# Tuning a helical minibinder against a Xenophilus protein

The starting design was a 64-residue minibinder that laid two helices against a polyhydroxyalkanoic acid system family protein from Xenophilus, shown here as what may be a single domain. Every structure and outcome below was predicted by computer, and no binding was measured.

Target sequence: MSEIHIERPHNLGLPRARGVATQWMAQARERWGLQFEHEPAAAAATTSADGQEPEDRIRFGGMGAEGTVQVGATRFVVHLSLGGLMAALAPTVEEKMTRKLDALLVQEAAAGG

Starting binder: SRKLREAEADYGELLSILEKRAKEKGEPGMREFRSLRREMMPQLQRVARRKAEAAALGLDDDDN

Predicted complex (target, then binder):
């Protein structure tokens, strides 16, 4: 089993970060057929550190992959697990996901600024 | 459209990587590869259908 961890800082704040996450999920659903589910409100309010800031948590899965996206006011965190033969994709998937997330963050920052 | 072509290229790249690794593992790996390809094929067909629909409607200008 291969695990991917991607953390990308941003200065968007939570409302705009949620917009980016929505775009990311829509594109991923369309391209890869992934399924996304928001965790219950109590779990969605889980803080990522001692900051006690609310972060959304979204589970996703499909095509032999499982993962989560945490959407915070100052960062995105993606965890992804690839099993079996899919583990061979880990470097490529990490690169593609990071590139896509960065592009959406840049696009949203430009719209705000 | 460009996004649809990119999606097709992504699937092709991923399938190529999986096939190479599967061949290294022999028949058990090839069996797993065929199962994964079967799971991915509906999504690839969906992308191809949308591409054909866009072309039929003359909407092949989403490059910008």
């Amino acid at each position: 089993m291969s695990e991917i961890h991607i953390e990308r800082p941003h200065n968007l704040g939570l409302p705009r970060a949620r917009g980016v996450a929505t775009q990311w999920m829509a594109q991923a659903r369309e391209r890869w057929g992934l399924q996304f589910e928001h965790e219950p409100a109590a779990a969605a309010a889980t803080t990522s550190a001692d900051g006690q800031e609310p972060e959304d948590r979204i589970r996703f899965g499909g095509m032999g992959a499982e993962g989560t996206v945490q959407v915070g006011a100052t960062r995105f965190v993606v965890h992804l697990s690839l099993g079996g033969l899919m583990a061979a994709l880990a470097p490529t998937v990490e690169e593609k996901m990071t590139r896509k997330l960065d592009a959406l963050l840049v696009q949203e920052a430009a719209a705000g600024g | 459209s460009r996004k649809l072509r990119e999606a097709e290229a992504d699937y092709g790249e991923l399938l190529s990587i999986l096939e190479k690794r599967a061949k290294e593992k022999g028949e058990p790996g090839m069996r797993e590869f065929r199962s994964l390809r079967r799971e991915m094929m509906p999504q690839l067909q969906r992308v191809a259908r949308r591409k054909a629909e866009a072309a039929a409607l003359g909407l092949d200008d989403d490059d910008n």

On the binder's first helix, Glu6, Asp10 and Glu13 formed salt bridges with the target's Arg31 or Lys96. Binder residues Tyr11, Leu14, Ile17 and Leu18 covered a largely hydrophobic strip running from the target's Trp32 past Leu89 to Leu85. The second helix met the target's Leu85 through Glu32 and Leu36, its Met63 loop through Glu39 and Met40, and its Glu30 through Arg50.

At each step, a script made substitutions in the parent, the best design up to that point.

## Step 1: D10N and A22Y

The predicted effect of D10N with A22Y was strongly negative, and the variant could not be placed reliably on the target. The binder's Asp10 had bridged the target's Arg31 and Lys96, which neutral asparagine cannot do through charge. Binder Ala22 had rested against target Leu85, where a tyrosine may not fit. Either change could have been responsible.

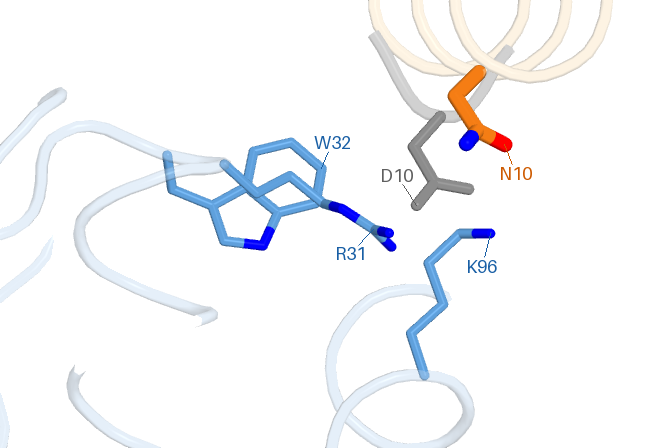
D10N is overlaid on the parent's pose near target Arg31, Trp32 and Lys96, with the old side chain gray, the new one orange and target residues blue. In every panel, a dashed line is a polar contact in that particular model; the description keeps to bonds found in a majority of the models.

## Step 2: L14F and L18A

With L14F and L18A, the design ranked about level with the parent, which was kept. The binder's Phe14 retained leucine's contacts with target Trp32 and Leu89 and also reached Thr92, Val93 and Lys96. Binder Ala18 only grazed the target's Leu85 and Leu89 and lost Met86. A gain at one position may have offset a loss at the other.

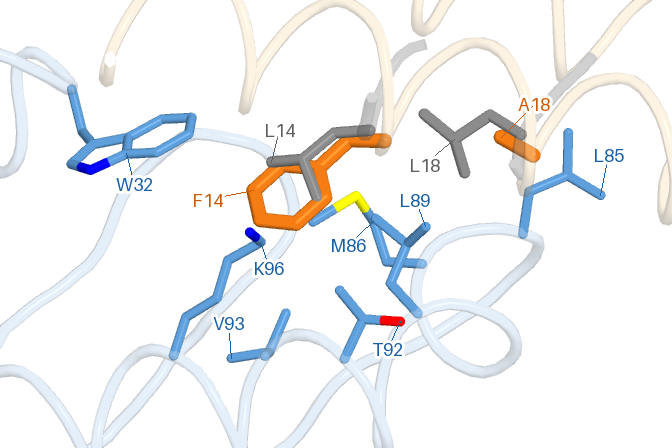
L14F and L18A are shown with target Trp32, Leu85, Met86, Leu89, Thr92, Val93 and Lys96.

## Step 3: L18R and L36V

L18R and L36V sent the design far down the ranking, with no dependable pose. Both binder leucines had lain against the target's Leu85 and Met86, and Leu18 also met Leu89. Arginine brings a charge to this greasy patch, while valine is shorter and less comfortable in a helix, so both are plausible causes.

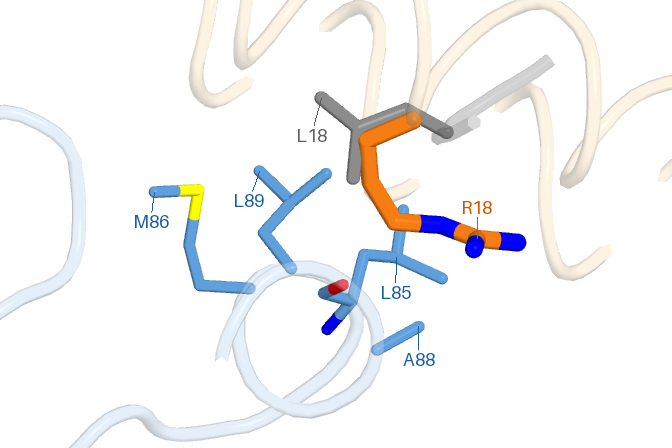
L18R appears beside target Leu85, Met86, Ala88 and Leu89.

## Step 4: E13V and E32R

The variant carrying E13V and E32R ranked much lower, and its position on the target was uncertain. Valine removed the acid with which binder Glu13 had paired with target Lys96. Binder Glu32 had nestled against the target's Gly84 and Leu85, hydrogen-bonding to the Leu85 backbone. Exposed backbone NH groups near the start of a helix generally welcome a carboxylate, a role arginine probably could not fill.

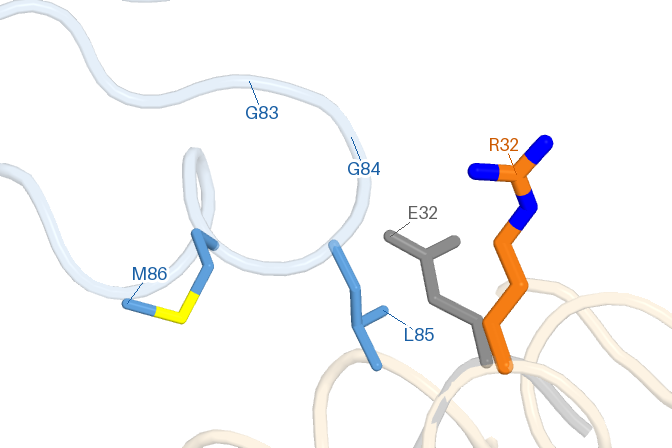
E32R is overlaid on the parent's pose next to target Gly83, Gly84, Leu85 and Met86.

## Step 5: Y11W and E39A

Y11W and E39A had a positive predicted effect, and this variant became the parent. The binder's Trp11 kept tyrosine's hydrogen bond to the target's Arg31 backbone and its contact with Trp32, while trading packing against Arg31 for Met63. Binder Ala39 gave up glutamate's hold on target Met63.

Nearby, binder Met40 reached target Met86, and binder Gln43 gained hydrogen bonds to the target backbone at Glu30 and Arg31. The benefit may have come from this broader resettling as much as from either new side chain.

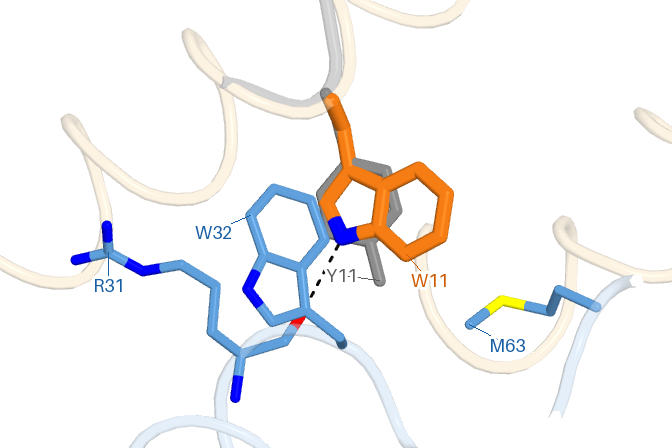
Y11W is shown with target Arg31, Trp32 and Met63.

## Step 6: W11F and L14F

Combining W11F with L14F ranked higher, and both were carried forward. The binder's Phe11 stayed against target Trp32 and Met63 without the hydrogen bond to Arg31, suggesting that bond was dispensable. Binder Phe14 added the target's Val93 and Lys96 to leucine's contacts with Trp32, Leu89 and Thr92, and binder Asp10 gained a hydrogen bond to target Trp32. Fuller coverage of this hydrophobic surface is a reasonable explanation, though neither substitution was tested alone.

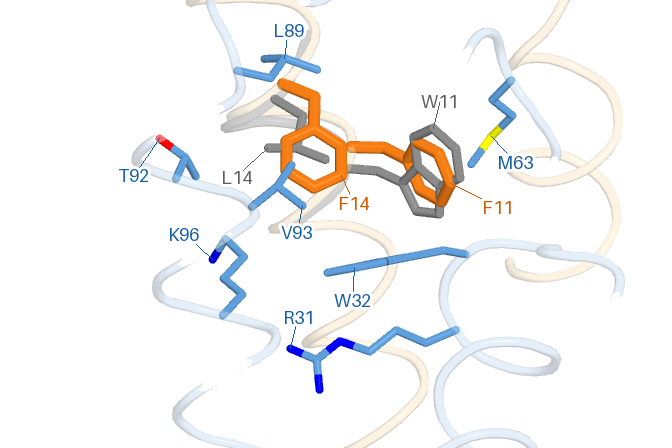
L14F and W11F are shown among target Arg31, Trp32, Met63, Leu89, Thr92, Val93 and Lys96.

## Step 7: F14Y and R50Y

For F14Y with R50Y, the predicted effect was sharply negative. The binder's Tyr14 kept most of phenylalanine's contacts but lost target Val93, and binder Asp10 came away from target Trp32. The added hydroxyl may have been awkward to bury there. Binder Arg50 had by now only brushed target Glu30, and its replacement found no lasting partner.

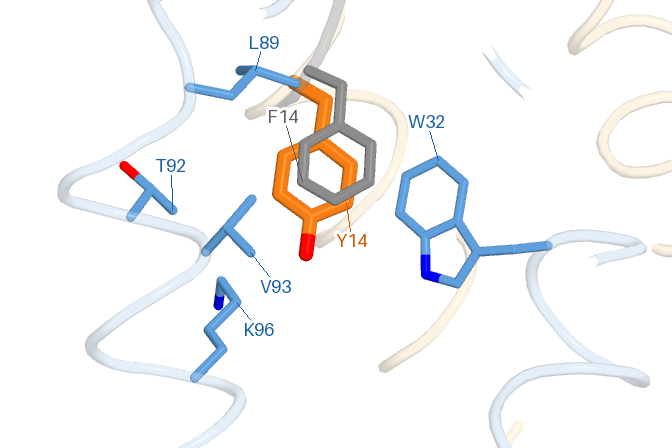
F14Y is shown with target Trp32, Leu89, Thr92, Val93 and Lys96.

## Step 8: R21A, A39E and V47Y

R21A, A39E and V47Y together ranked higher and gave a new parent. Binder Ala21 largely withdrew from the target's Leu85 and Ala88, while the restored Glu39 regained its contact and backbone hydrogen bond with target Met63. Binder Tyr47 lay against the target's Glu30 and Arg31, which valine had scarcely reached.

The binder's Lys51 also formed a salt bridge with target Glu30, and its Gln43 settled against target Arg31 and Met63. A better-seated second helix may have outweighed the losses, which included binder Phe11's contact with target Met63.

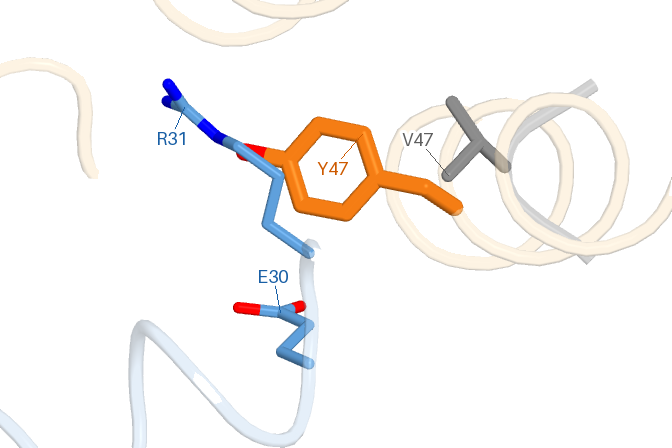
V47Y is shown beside target Glu30 and Arg31.

## Step 9: L18R, K25Q and E32D

L18R, K25Q and E32D ranked far below the parent and yielded no trustworthy pose. Arginine at binder position 18 again faced the target's hydrophobic Leu85, Met86 and Leu89. Aspartate kept the charge of binder Glu32 but may have been too short to reach the target's Leu85 backbone. Binder Lys25 had been only marginally involved, making K25Q a less obvious cause.

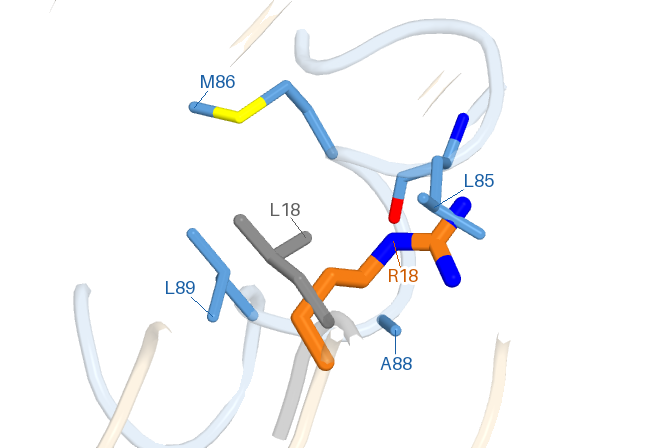
L18R is overlaid on the parent's pose by target Leu85, Met86, Ala88 and Leu89.

## Step 10: E39D and Q43N

Shortening two side chains with E39D and Q43N had a large negative predicted effect. The binder's Asp39 lost target Met63. Binder Asn43 hydrogen-bonded to the target's Trp32 backbone instead of Glu30 and Arg31, and no longer lay against Arg31 or Met63. Since an earlier parent managed with alanine at position 39, lost reach at 43 is the more tempting explanation.

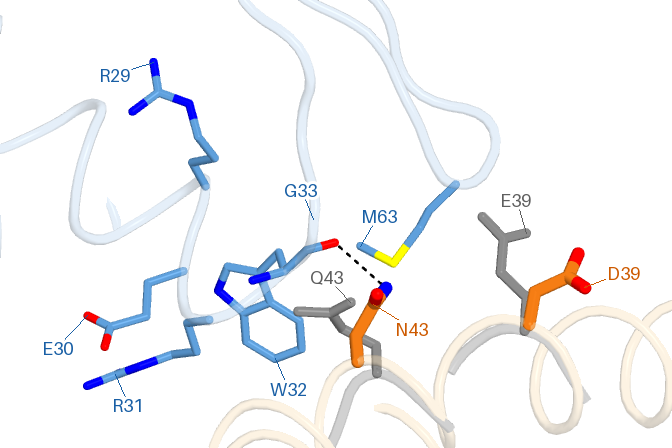
Q43N and E39D are shown with target residues Arg29 through Gly33 and Met63.

## Step 11: K3M and F14S

The design fell far in rank with K3M and F14S, and no pose was predicted with confidence. Binder Lys3 had made only glancing contact with target Arg31, whereas Phe14 had spanned the target's Trp32, Leu89, Thr92, Val93 and Lys96. A small, polar serine would probably leave a hollow in the middle of the interface.

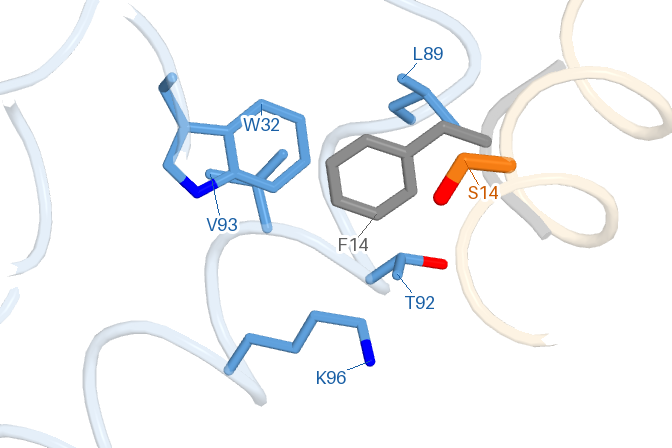
F14S appears among target Trp32, Leu89, Thr92, Val93 and Lys96.

## Step 12: L18F and E39R

L18F paired with E39R was strongly negative in the prediction, leaving the binder's placement unresolved. Phenylalanine is hydrophobic like the binder's Leu18, but its rigid ring may have crowded the target's Leu85, Met86 and Leu89. Arginine reversed the charge of binder Glu39 beside the target's Met63 backbone, which could also have disrupted the fit.

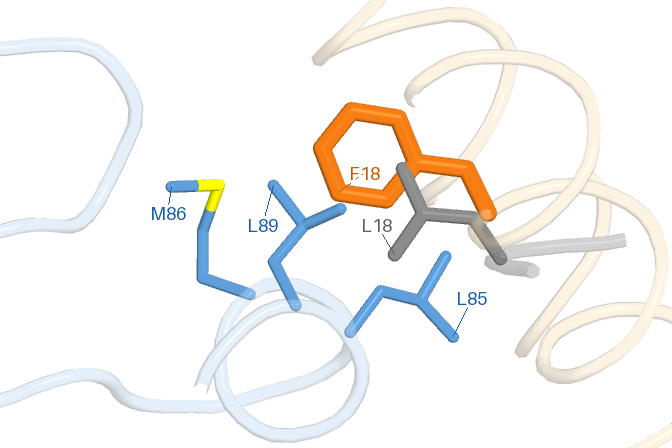
L18F is shown with target Leu85, Met86 and Leu89.

## Step 13: D10E, F33W and N64D

D10E, F33W and N64D ranked much lower. The binder's Glu10 kept a salt bridge to target Arg31 but lost Lys96 and Trp32. Binder Trp33, like phenylalanine, only skimmed target Leu85, and the terminal Asp64 lost asparagine's faint contacts. The binder's Glu6, Phe14 and Leu36 also shed contacts, suggesting a general loosening with no clear single source.

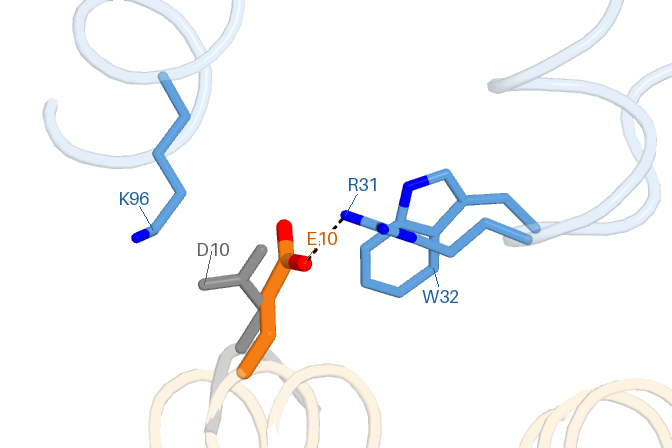
D10E is shown near target Arg31, Trp32 and Lys96.

## Step 14: E13Q, A22L and F33M

The predicted effect of E13Q, A22L and F33M was heavily negative, with no reliable binding position. Glutamine removed the charge that binder Glu13 had offered target Lys96. Binder Ala22 had touched target Leu85, with Phe33 on the fringe of that contact. Leucine may have been too bulky at 22, and methionine at 33 could have altered how the binder's helices fit together.

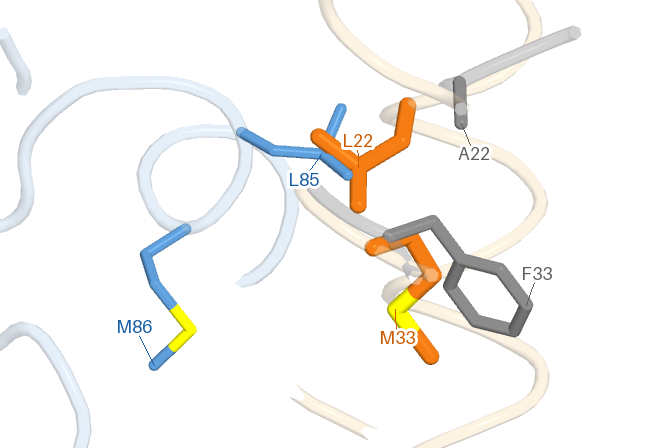
A22L and F33M are overlaid on the parent's pose near target Leu85 and Met86.

## Step 15: D10E, G29A and Y47F

With D10E, G29A and Y47F, the variant ranked far lower. Binder Glu10 still touched the target's Trp32 and Lys96 but lost the salt bridges to Arg31 and Lys96. Binder Phe47 kept target Arg31 and lost Glu30, hinting that tyrosine suited this polar edge better. Binder Ala29 remained as peripheral to target Leu85 as glycine had been.

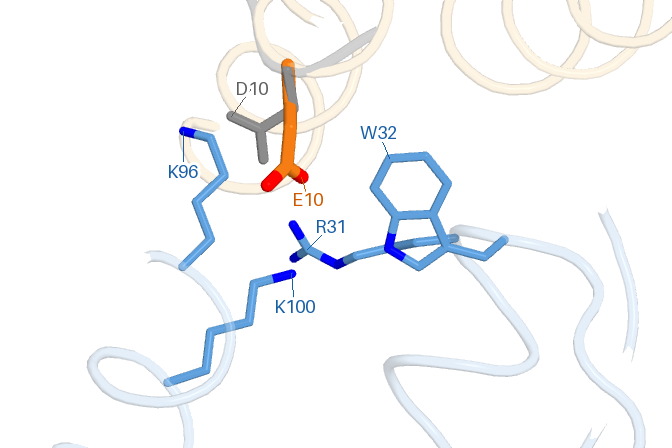
D10E is shown with target Arg31, Trp32, Lys96 and Lys100.

## Step 16: A22L, L36Y and E39M

A22L, L36Y and E39M produced a steep drop in rank and no credible pose. The binder's Ala22 and Leu36 had both met target Leu85, so enlarging them together may have overfilled the space. Methionine also lacks the carboxylate with which binder Glu39 had engaged the target's Met63 backbone.

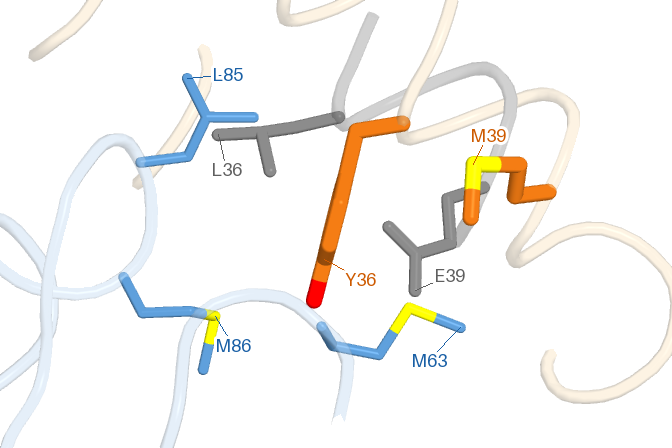
L36Y and E39M are shown with target Met63, Leu85 and Met86.

## Step 17: F11Y, F14L and E39I

F11Y, F14L and E39I were roughly neutral in their predicted effect, so the parent stayed. Binder Tyr11 recovered the hydrogen bond to the target's Arg31 backbone and touched Met63 as well as Trp32. Binder Leu14 drew back to target Trp32 and Leu89, and Ile39 hardly met target Met63. Gains at 11 may have balanced these losses; in this combination, neither Phe14 nor Glu39 was essential.

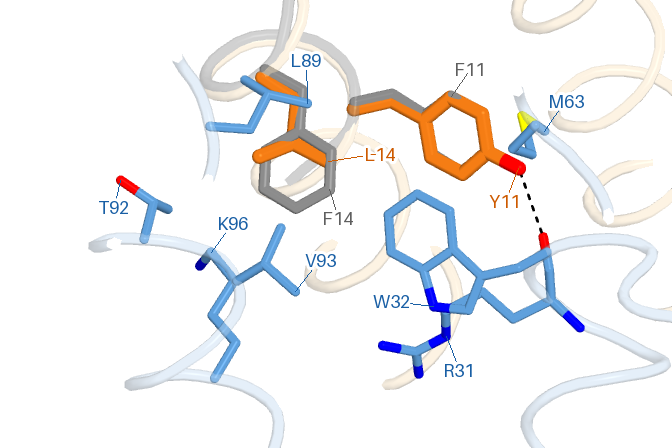
F14L and F11Y are shown among target Arg31, Trp32, Met63, Leu89, Thr92, Val93 and Lys96.

## Step 18: F33L and K51R

The design with F33L and K51R ranked much lower. Binder Leu33 made firmer contact with target Leu85 than phenylalanine had, but Arg51, despite its positive charge, lost lysine's salt bridge to target Glu30. The binder's Gln43 also let go of target Arg31, and its Glu39 no longer rested against target Met63. The second helix may have shifted, through either substitution.

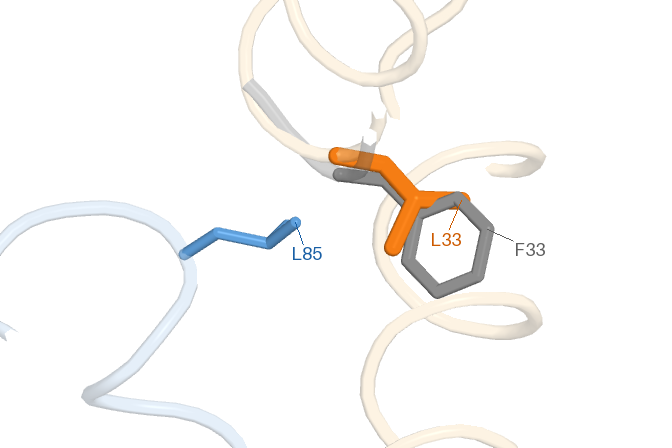
F33L is shown beside target Leu85.

## Step 19: D10E and M40F

D10E with M40F left the ranking essentially unchanged, and the parent was retained. Binder Glu10 kept the salt bridge to target Arg31 and touched Trp32 and Lys96, but no longer paired by charge with Lys96. Binder Phe40 added target Met86 to methionine's contact with Met63, perhaps compensating. Glutamate at 10 could therefore be tolerated, and may not by itself explain the drops in steps 13 and 15.

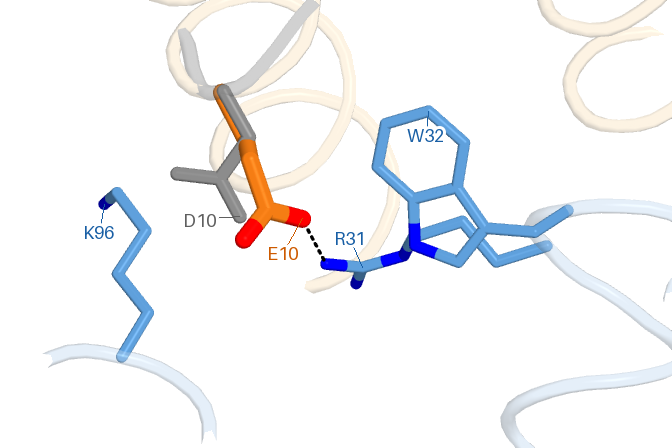
D10E appears with target Arg31, Trp32 and Lys96.

## The final design

The best design came from step 8 and differed from the start by Y11F, L14F, R21A and V47Y. It ranked far higher than the starting binder, with a confidently predicted interface.

Final binder: SRKLREAEADFGEFLSILEKAAKEKGEPGMREFRSLRREMMPQLQRYARRKAEAAALGLDDDDN

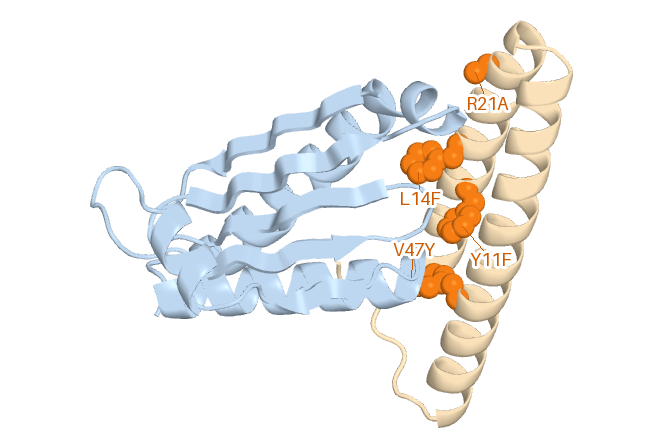
The final complex shows the target in pale blue, the binder in pale orange and the side chains that differ from the start as orange spheres.

## What this target wants

Because substitutions always came in groups, preferences at single positions remain inferences. The predictions favor a hydrophobic center over the target's Trp32, Leu89 and Val93, with an aromatic residue at binder position 11 and phenylalanine at 14. Leucine was workable at 14, while variants with serine or tyrosine there ranked far lower.

Around the target's Leu85, Met86 and Leu89, they favor moderate aliphatic side chains, namely the binder's Ile17, Leu18 and Leu36, with small alanine at 22. Extra bulk at 18, 22 or 36, or a charge at 18, appears best avoided.

At the edges, the predictions favor acids at binder positions 6, 10 and 13 facing the target's Arg31 and Lys96, and the binder's Tyr47 and Lys51 facing target Glu30. Binder Glu32 and Gln43 reached the target's backbone, and variants that shortened either ranked much lower. Binder position 39 was more forgiving, with glutamate, alanine and isoleucine all appearing in well-ranked designs. Elsewhere along these edges, the predictions favor preserving side-chain length as well as charge.